The target is a GAF domain-containing protein from Desulfuromonadales: MKISDFCSRLEDRLATRAAGEGRIELVVQAVHKAFNVRPDEVALFTLDGATSVLCFLWPLKLRSSGFVPLSSSDSLAARTARDNRPYLNNRFASAQHASIFESIRLSNNQIGKPEPIQKIISAPLSIKGDVKGVIQVCRKGSDPAKAGPNFSPEELDALAEIARSIARYL
The starting binder is a nanobody, with residues numbered straight along the chain: QVQLQESGGGLVQPGGSLRLSCAASGSTSGIILMGWYRQVPGKERELVATITIGGSTRFADSARGRFTISRGNAKNTVYLQMNNLKPEDTAVYYCWSLYDFFDNVQTWGQGTQVTVSS

Computed backbone of the complex, before any changes:
Amino acid sequence: MKISDFCSRLEDRLATRAAGEGRIELVVQAVHKAFNVRPDEVALFTLDGATSVLCFLWPLKLRSSGFVPLSSSDSLAARTARDNRPYLNNRFASAQHASIFESIRLSNNQIGKPEPIQKIISAPLSIKGDVKGVIQVCRKGSDPAKAGPNFSPEELDALAEIARSIARYL
Amino acid sequence: QVQLQESGGGLVQPGGSLRLSCAASGSTSGIILMGWYRQVPGKERELVATITIGGSTRFADSARGRFTISRGNAKNTVYLQMNNLKPEDTAVYYCWSLYDFFDNVQTWGQGTQVTVSS
């Protein structure tokens, strides 16, 4: 089980698909299995260079309403893009929630009360130092214990490697 | 065509420890998940622990806190470290792998017996 083999197989599958929804769905299917999370616990962003705004590619229902200015000081996605480095936060819901975009959960189609993001890993989608987007994997729950285990540094490194491998296909 | 070979089973006293190993061979580049199930005679196989290609782990409630799962370095090998073993941990332990992103092709080892008895 080598992350480099996983990335090579994922790239081969991406290369045989036309740009667009098929690639997004393939990335989501690979990533949610790689981290044992739900598909609604994966987020993909593209950076619109003209407007300096991160736009959701996934989840689909956030695509028309989930915009994150790159200048946002309270967004982990924006920070990931600005800094071009991965981040891990296992106490995400206990931090202040100043940004209105951080209040938009990655997916909350569940019946009942919203489940906040408790734990998250975030990696830039970069090509030769040029950030094209962000990928995030999170664990949601009403409290930290119900969100499942903490993310590890090894999981963050795996997400960062996946992000480098897929960036040119999105 | 993945092949799984378990080792490390045996007889151990209550409170003791065992380390199970599972080596994967063949077309291993597509393995995305490896782990352990166990089966008591007359019952269905049950999940014990898994580890994903991303490094995420999952444990059955009965295993959490006593068992750990890890990957070998350059090999397609996973280890199950079992501590504070109890008689109810007596079972055949099967290595299990998931191959491919979409087709969910599963492979099973032949099993290794773990017996916890005074």

Every structure here, and every verdict that a change raises, lowers or preserves binding, was computed rather than measured, so whether any of these designs really binds is unknown.

Take the starting nanobody as the parent. Would the L33I, G54P, F101R variant hurt its grip on the target? No, binding is predicted to hold steady, and the parent stays. In CDR2, G54 shares a backbone-to-backbone hydrogen bond with the target's A34; P54 gives that up but packs against the target's A34, F35, E155 and A158. In CDR3, F101 leaves its greasy neighbors F6, L10 and A30 on the target, and R101 ends up only near R9 and R13, which carry its own charge. I33 in CDR1 still makes only light contact. Perhaps the gain at 54 offsets the loss at 101, but the three swaps can't be separated.

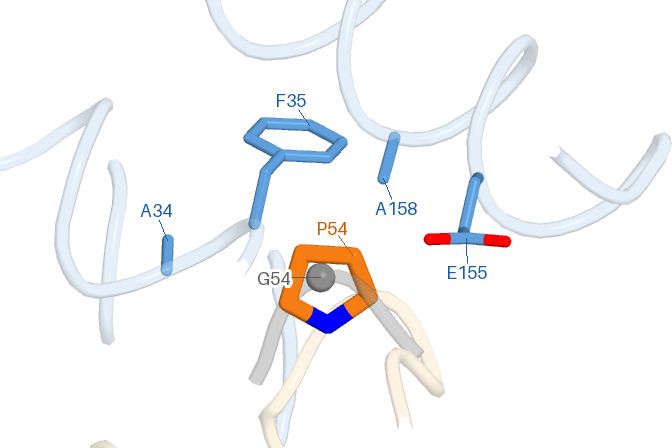
G54P, with the old side chain in gray, the new one in orange and the target's A34, F35, E155 and A158 in blue. Each close-up shows one of several predicted models, with close polar atoms joined by dashes; the text follows the consensus of the predictions, so the two can differ.

Are I32V, D100S and F102L, made together, harmful or helpful? Harmful, apparently, and by a large margin in the prediction. In the parent, I32 (CDR1) packs on the target's F6 and K33, D100 (CDR3) forms a salt bridge with R13, and F102 (CDR3) rests on R13, L26 and Q29. With all three replaced, the model can't settle on a way for the binder to sit. Serine has no charge to offer R13, and the other two swaps trim greasy bulk, so the loss is plausible, though no single swap can be blamed. The parent is unchanged.

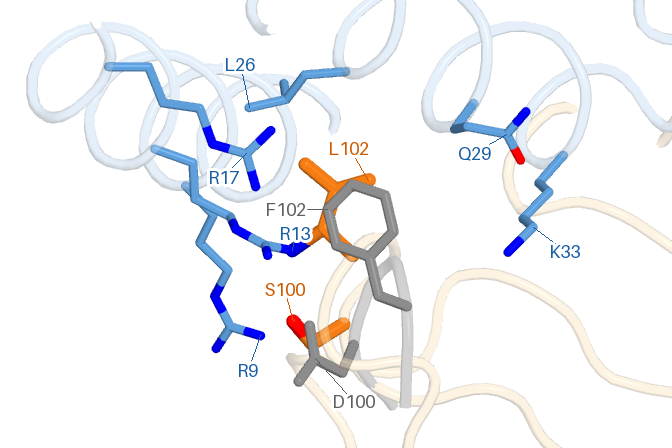
F102L and D100S, shown with target residues including R13, L26 and Q29.

Should we expect G30R, I53V and S56A to leave binding intact, or change it? Change it, for the worse, says the prediction, so the parent is kept. R30, in CDR1, brings a positive charge close to the target's R9, and like charges repel, which may contribute. In CDR2, I53 packs on M1, K2, I3, F6 and A34 of the target, while V53 holds nothing steadily. S56 gives up its side-chain hydrogen bonds to R139, E155 and the backbone of F35; A56 has only a backbone hydrogen bond to N36. The whole binder shifts, so these effects are tangled together.

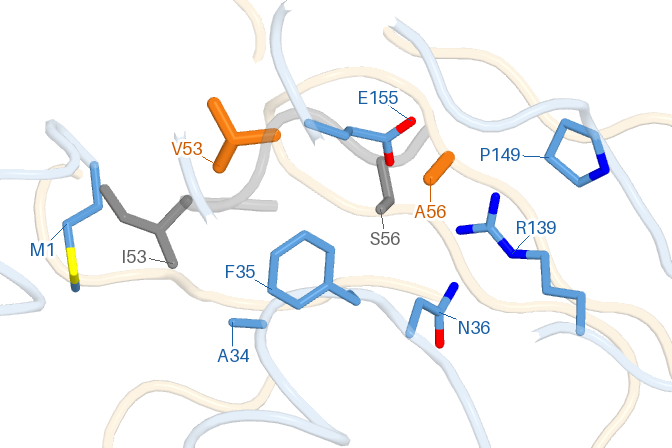
S56A and I53V, shown with target residues including M1, A34, F35, R139 and E155.

Now a single swap: would you expect G54A to help this binder engage the target? Yes, it should help; the design is predicted to bind better and becomes the new parent. The backbone hydrogen bond between G54 and the target's A34 is gone, but A54 packs on A34 and F35. Glycine has no side chain to offer, and alanine's small methyl group probably suits this greasy spot.

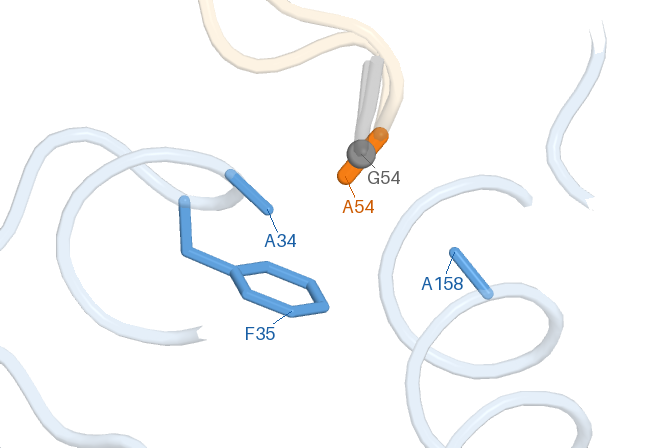
G54A, shown with the target's A34, F35 and A158.

Would the N104D variant hurt the grip? No, binding is expected to hold steady, so the parent keeps its asparagine. N104, in CDR3, hydrogen-bonds to the target's K33; D104 makes a salt bridge with that same lysine. Opposite charges attract, yet the exchange brings no predicted gain here, perhaps because the asparagine already satisfies the lysine well enough.

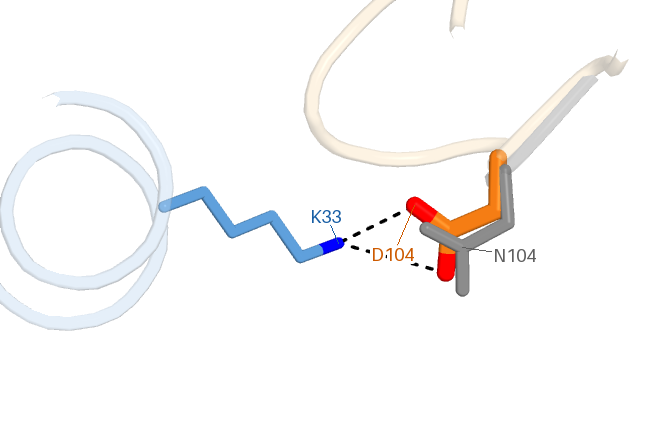
N104D, shown with the target's K33.

Is I32Y harmful or helpful? Helpful, apparently: predicted binding improves, and Y32 joins A54 in the parent. Position 32 keeps the same two partners, the target's F6 and K33. An aromatic ring can pack well against both a phenylalanine and a positively charged lysine, which may be why tyrosine does better than isoleucine. Elsewhere, F101 gains packing on Q29, while D100 loses a salt bridge with R9.

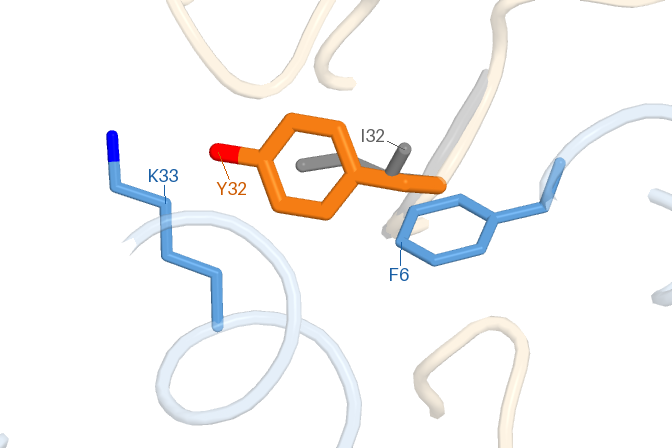
I32Y, shown with the target's F6 and K33.

What about M34I, R58M and N104W together: do they leave binding intact, or change it? They change it, for the worse, in the model's judgment, and the parent stays. I34, in CDR1, still packs on the target's M1, just as M34 does. M58, in CDR2, only grazes N36, as R58 does. W104 has no steady partner, where N104 at least sits near K33. F102 gains L26 and F101 loses Q29. These modest changes don't really explain the drop, and nothing here isolates a culprit.

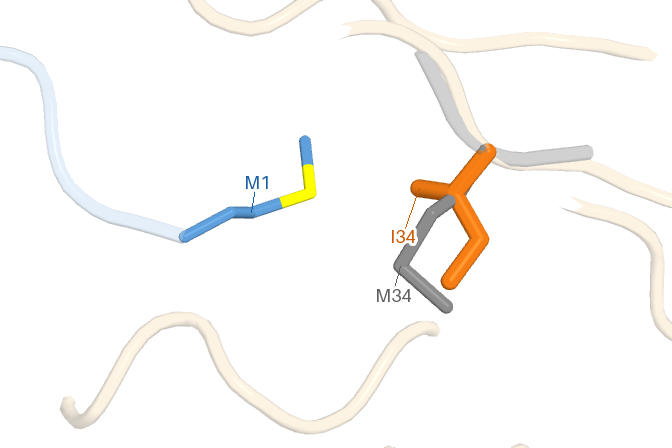
M34I, shown with the target's M1.

Would you expect T52Y, A54I and T57I, all in CDR2, to help? No, they should hinder engagement badly, so none is carried forward. Look at what they gain, though. T52 packs on the target's A34 and hydrogen-bonds to its backbone; Y52 packs on K33, A34 and N36 and hydrogen-bonds to N36. I54 adds E155 and A158 to A34 and F35. Only I57 loses out, giving up light contact with N36 and P149. But around them Y32 comes off F6, I53 off I3 and S56 off F35. The added bulk may push its neighbors out of place, though which swap matters most is unclear.

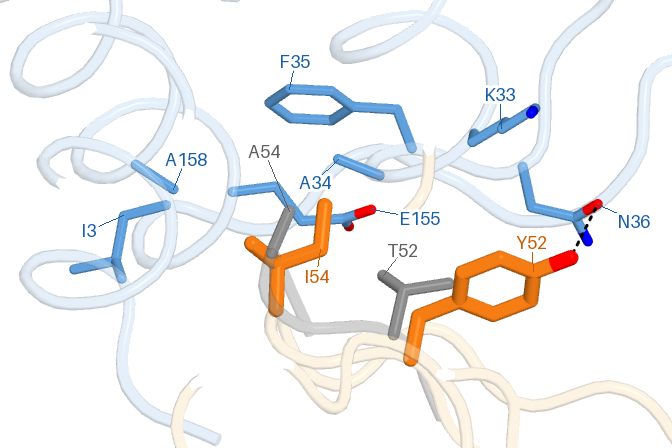
A54I and T52Y, shown with target residues including K33, A34, F35, N36, E155 and A158.

Then would A54V alone hurt the binder's grip? Yes, it is predicted to weaken binding, and alanine stays in the parent. V54 keeps A34 and F35 and adds A158, yet nearby I53 loses its packing on the target's I3. Size is the likely problem: a slightly larger side chain gains one neighbor and seems to disturb another.

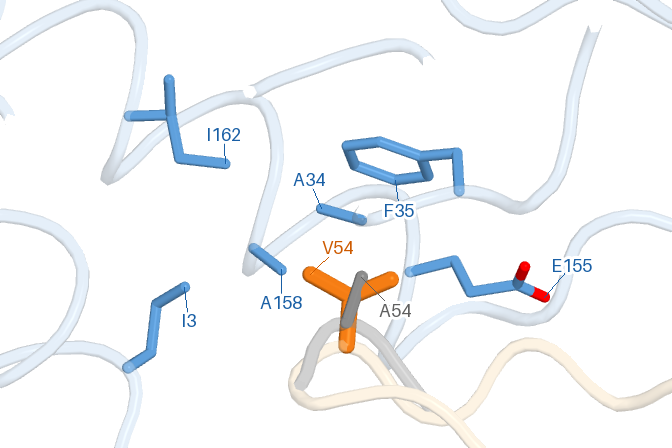
A54V, shown with target residues including I3, A34, F35 and A158.

Are I53V, F102I and N104D harmful or helpful as a set? Helpful, apparently; the set is predicted to bind better, and all three enter the parent. V53 keeps every partner of I53: M1, K2, I3, F6 and A34 on the target. I102 packs on L26 as well as R13, where F102 has only R13. D104 makes a salt bridge with K33, which N104 merely approaches. F101 also gains a backbone hydrogen bond to Q29. The extra greasy and charged contacts may add up, but the credit can't be divided, and N104D by itself made no difference in an earlier parent.

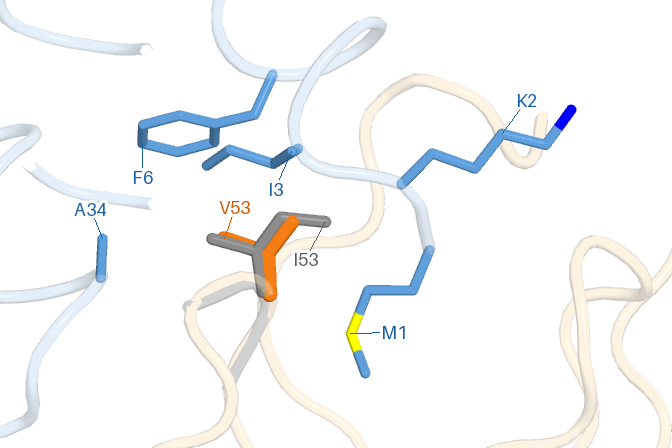
I53V, shown with the target's M1, K2, I3, F6 and A34.

Should we expect F101Y to leave binding intact, or change it? Change it, and much for the worse, by prediction; the parent holds. F101 packs on the target's F6, R13, L26, Q29 and A30, with backbone hydrogen bonds to Q29 and K33. Y101 still packs on F6, L10, L26, A30 and K33, but loses the backbone bond to Q29. The two side chains differ by one hydroxyl, and a polar group among so many greasy neighbors is a likely cost.

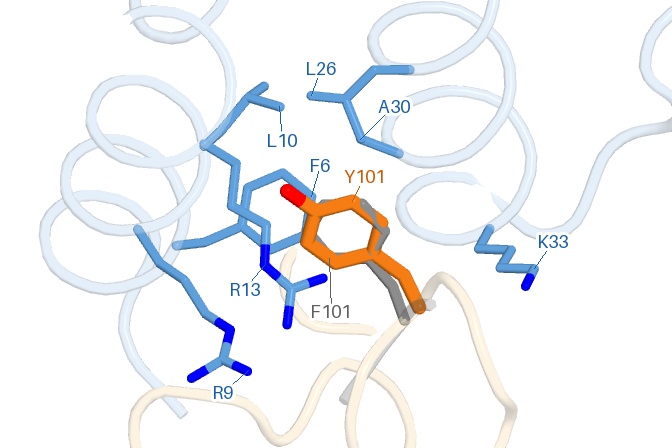
F101Y, shown with target residues including F6, L10, L26, A30 and K33.

If the hydroxyl is the trouble, would F101L help this binder engage? No, it should hinder engagement severely, and phenylalanine remains. With L101 the model finds no dependable placement for the binder at all. Leucine is greasy but smaller and without a ring, so greasiness alone seems not to be enough here.

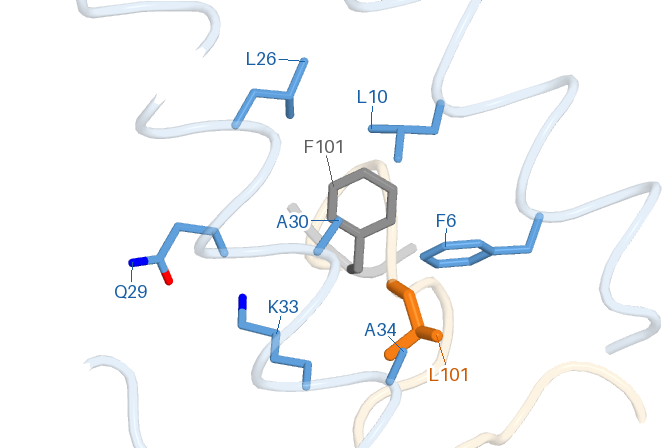
F101L, shown with target residues including F6, L26, Q29, A30 and K33.

Would the S56A variant hurt the grip, given everything that serine holds? No, binding should hold steady, though the parent keeps its serine. S56 uses its side chain to hydrogen-bond to R139, E155 and the backbone of F35, all on the target. A56 loses all of that and keeps only the packing on F35. Those hydrogen bonds may be worth little overall, since polar groups must give up water to form them.

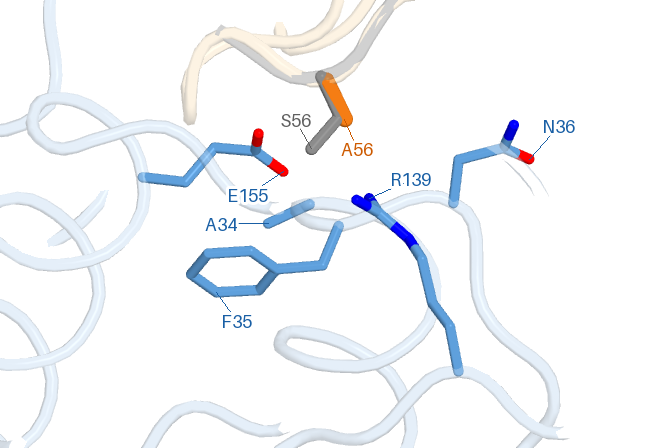
S56A, shown with the target's A34, F35, N36, R139 and E155.

Are T52W, Y99E and D104E harmful or helpful? Harmful, apparently, and strongly so in the prediction; all three are dropped. W52 packs on the target's A34 and N36, and its side chain hydrogen-bonds to the backbone of K33 instead of A34. E99, in CDR3, has no steady contact, where Y99 lightly touches R9. E104 keeps the salt bridge with K33. F101 loses its backbone bond to Q29. Tryptophan's bulk is a reasonable suspect, but the trio doesn't prove it.

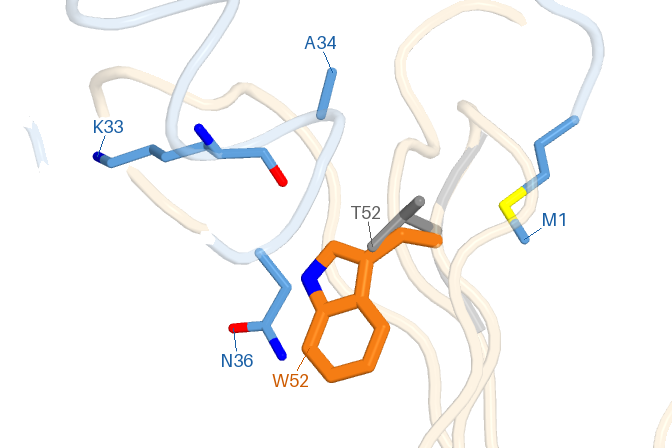
T52W, shown with the target's M1, K33, A34 and N36.

Should we expect V53Q to leave binding intact, or change it? Change it, for much the worse, the model says, so valine stays. V53 packs on M1, K2, I3, F6 and A34, a largely greasy stretch of the target. With Q53 no reliable placement emerges. Glutamine's polar amide is probably a poor match for such company.

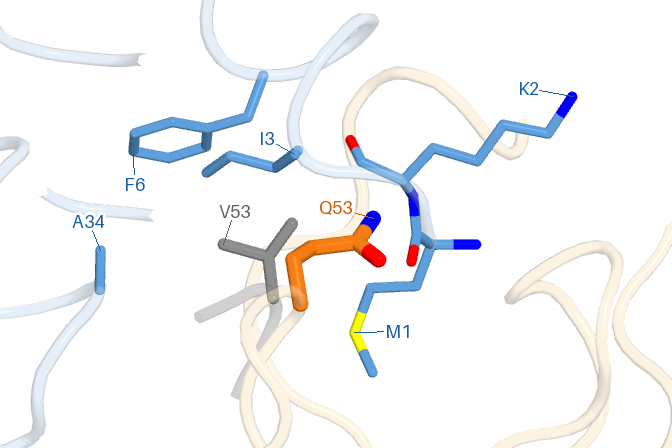
V53Q, with the variant laid onto the parent's pose beside the target's M1, K2, I3, F6 and A34.

Tyrosine works at 32, so would you expect Y32W to help further? No, it should hinder engagement, and by a large margin; tyrosine stays. W32 still packs on the target's F6 and K33, and R71 in the framework even gains a hydrogen bond to the backbone of M1. But V53 loses K2, A54 loses A34, and S56 loses its hydrogen bond to E155. The larger ring system may crowd the CDR2 contacts.

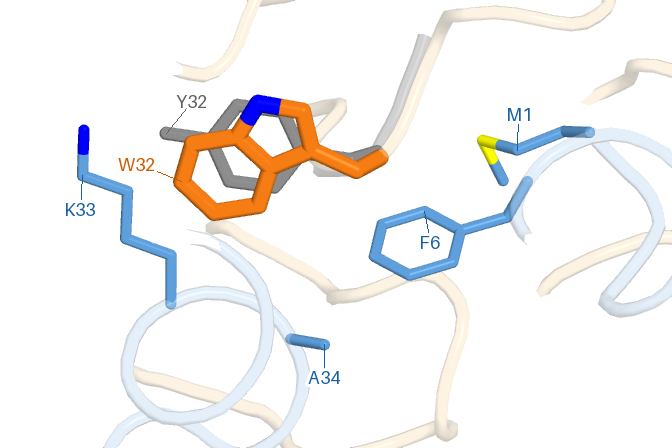
Y32W, shown with the target's M1, F6, K33 and A34.

Would the L33V variant hurt the binder's grip? No, binding is predicted to hold steady, and the parent keeps leucine. Both L33 and V33 make only light contact with the target's M1, so there is little here to lose.

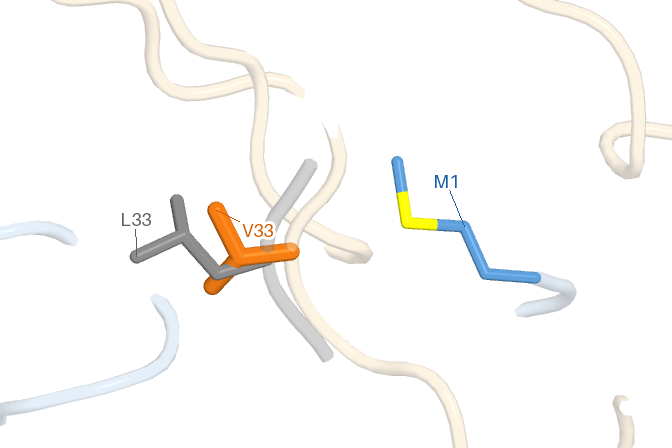
L33V, shown with the target's M1.

So which design is best overall? It is the current parent, carrying I32Y, I53V, G54A, F102I and N104D, and it is predicted to bind far better than the starting nanobody: QVQLQESGGGLVQPGGSLRLSCAASGSTSGIYLMGWYRQVPGKERELVATITVAGSTRFADSARGRFTISRGNAKNTVYLQMNNLKPEDTAVYYCWSLYDFIDDVQTWGQGTQVTVSS

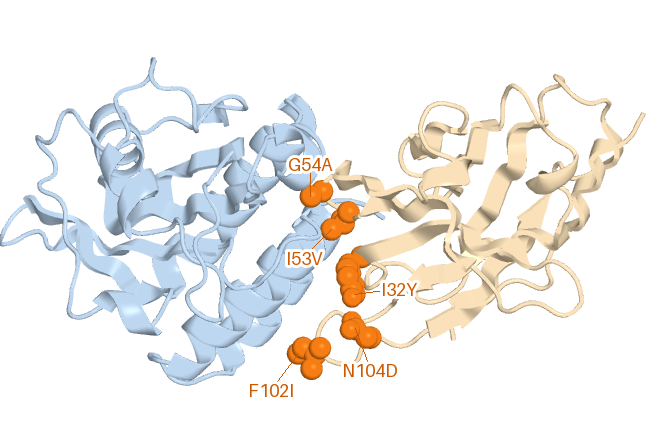
The whole final complex, with the target in pale blue, the binder in pale orange and the side chains that differ from the start as orange spheres.

What does this target want from a binder, then? The predictions favor a greasy core flanked by well-placed charges. At 101, keep phenylalanine: tyrosine and leucine each fail badly alone, and arginine merely tied, in company, in the first parent. At 53, use valine or isoleucine against M1, I3 and F6 of the target, and avoid polar glutamine. At 32, choose tyrosine to meet F6 and K33; isoleucine is weaker and tryptophan much worse.

At 54, think small. Alanine beats both glycine and valine, so more contact is not automatically better. Threonine at 52 looks sensible too, though its large aromatic replacements were only tried in company. At 102, isoleucine belongs to the best design, while leucine appeared only in a failed trio, so that preference is tentative.

For charge, an acid at 100 can face the target's R13, and aspartate at 104 can pair with K33, though asparagine did as well in the one direct comparison. Avoid adding positive charge near R9, with the caution that G30R was never tested alone. Positions 33 and 56 look forgiving, which makes them places to adjust other properties of the binder rather than to seek affinity.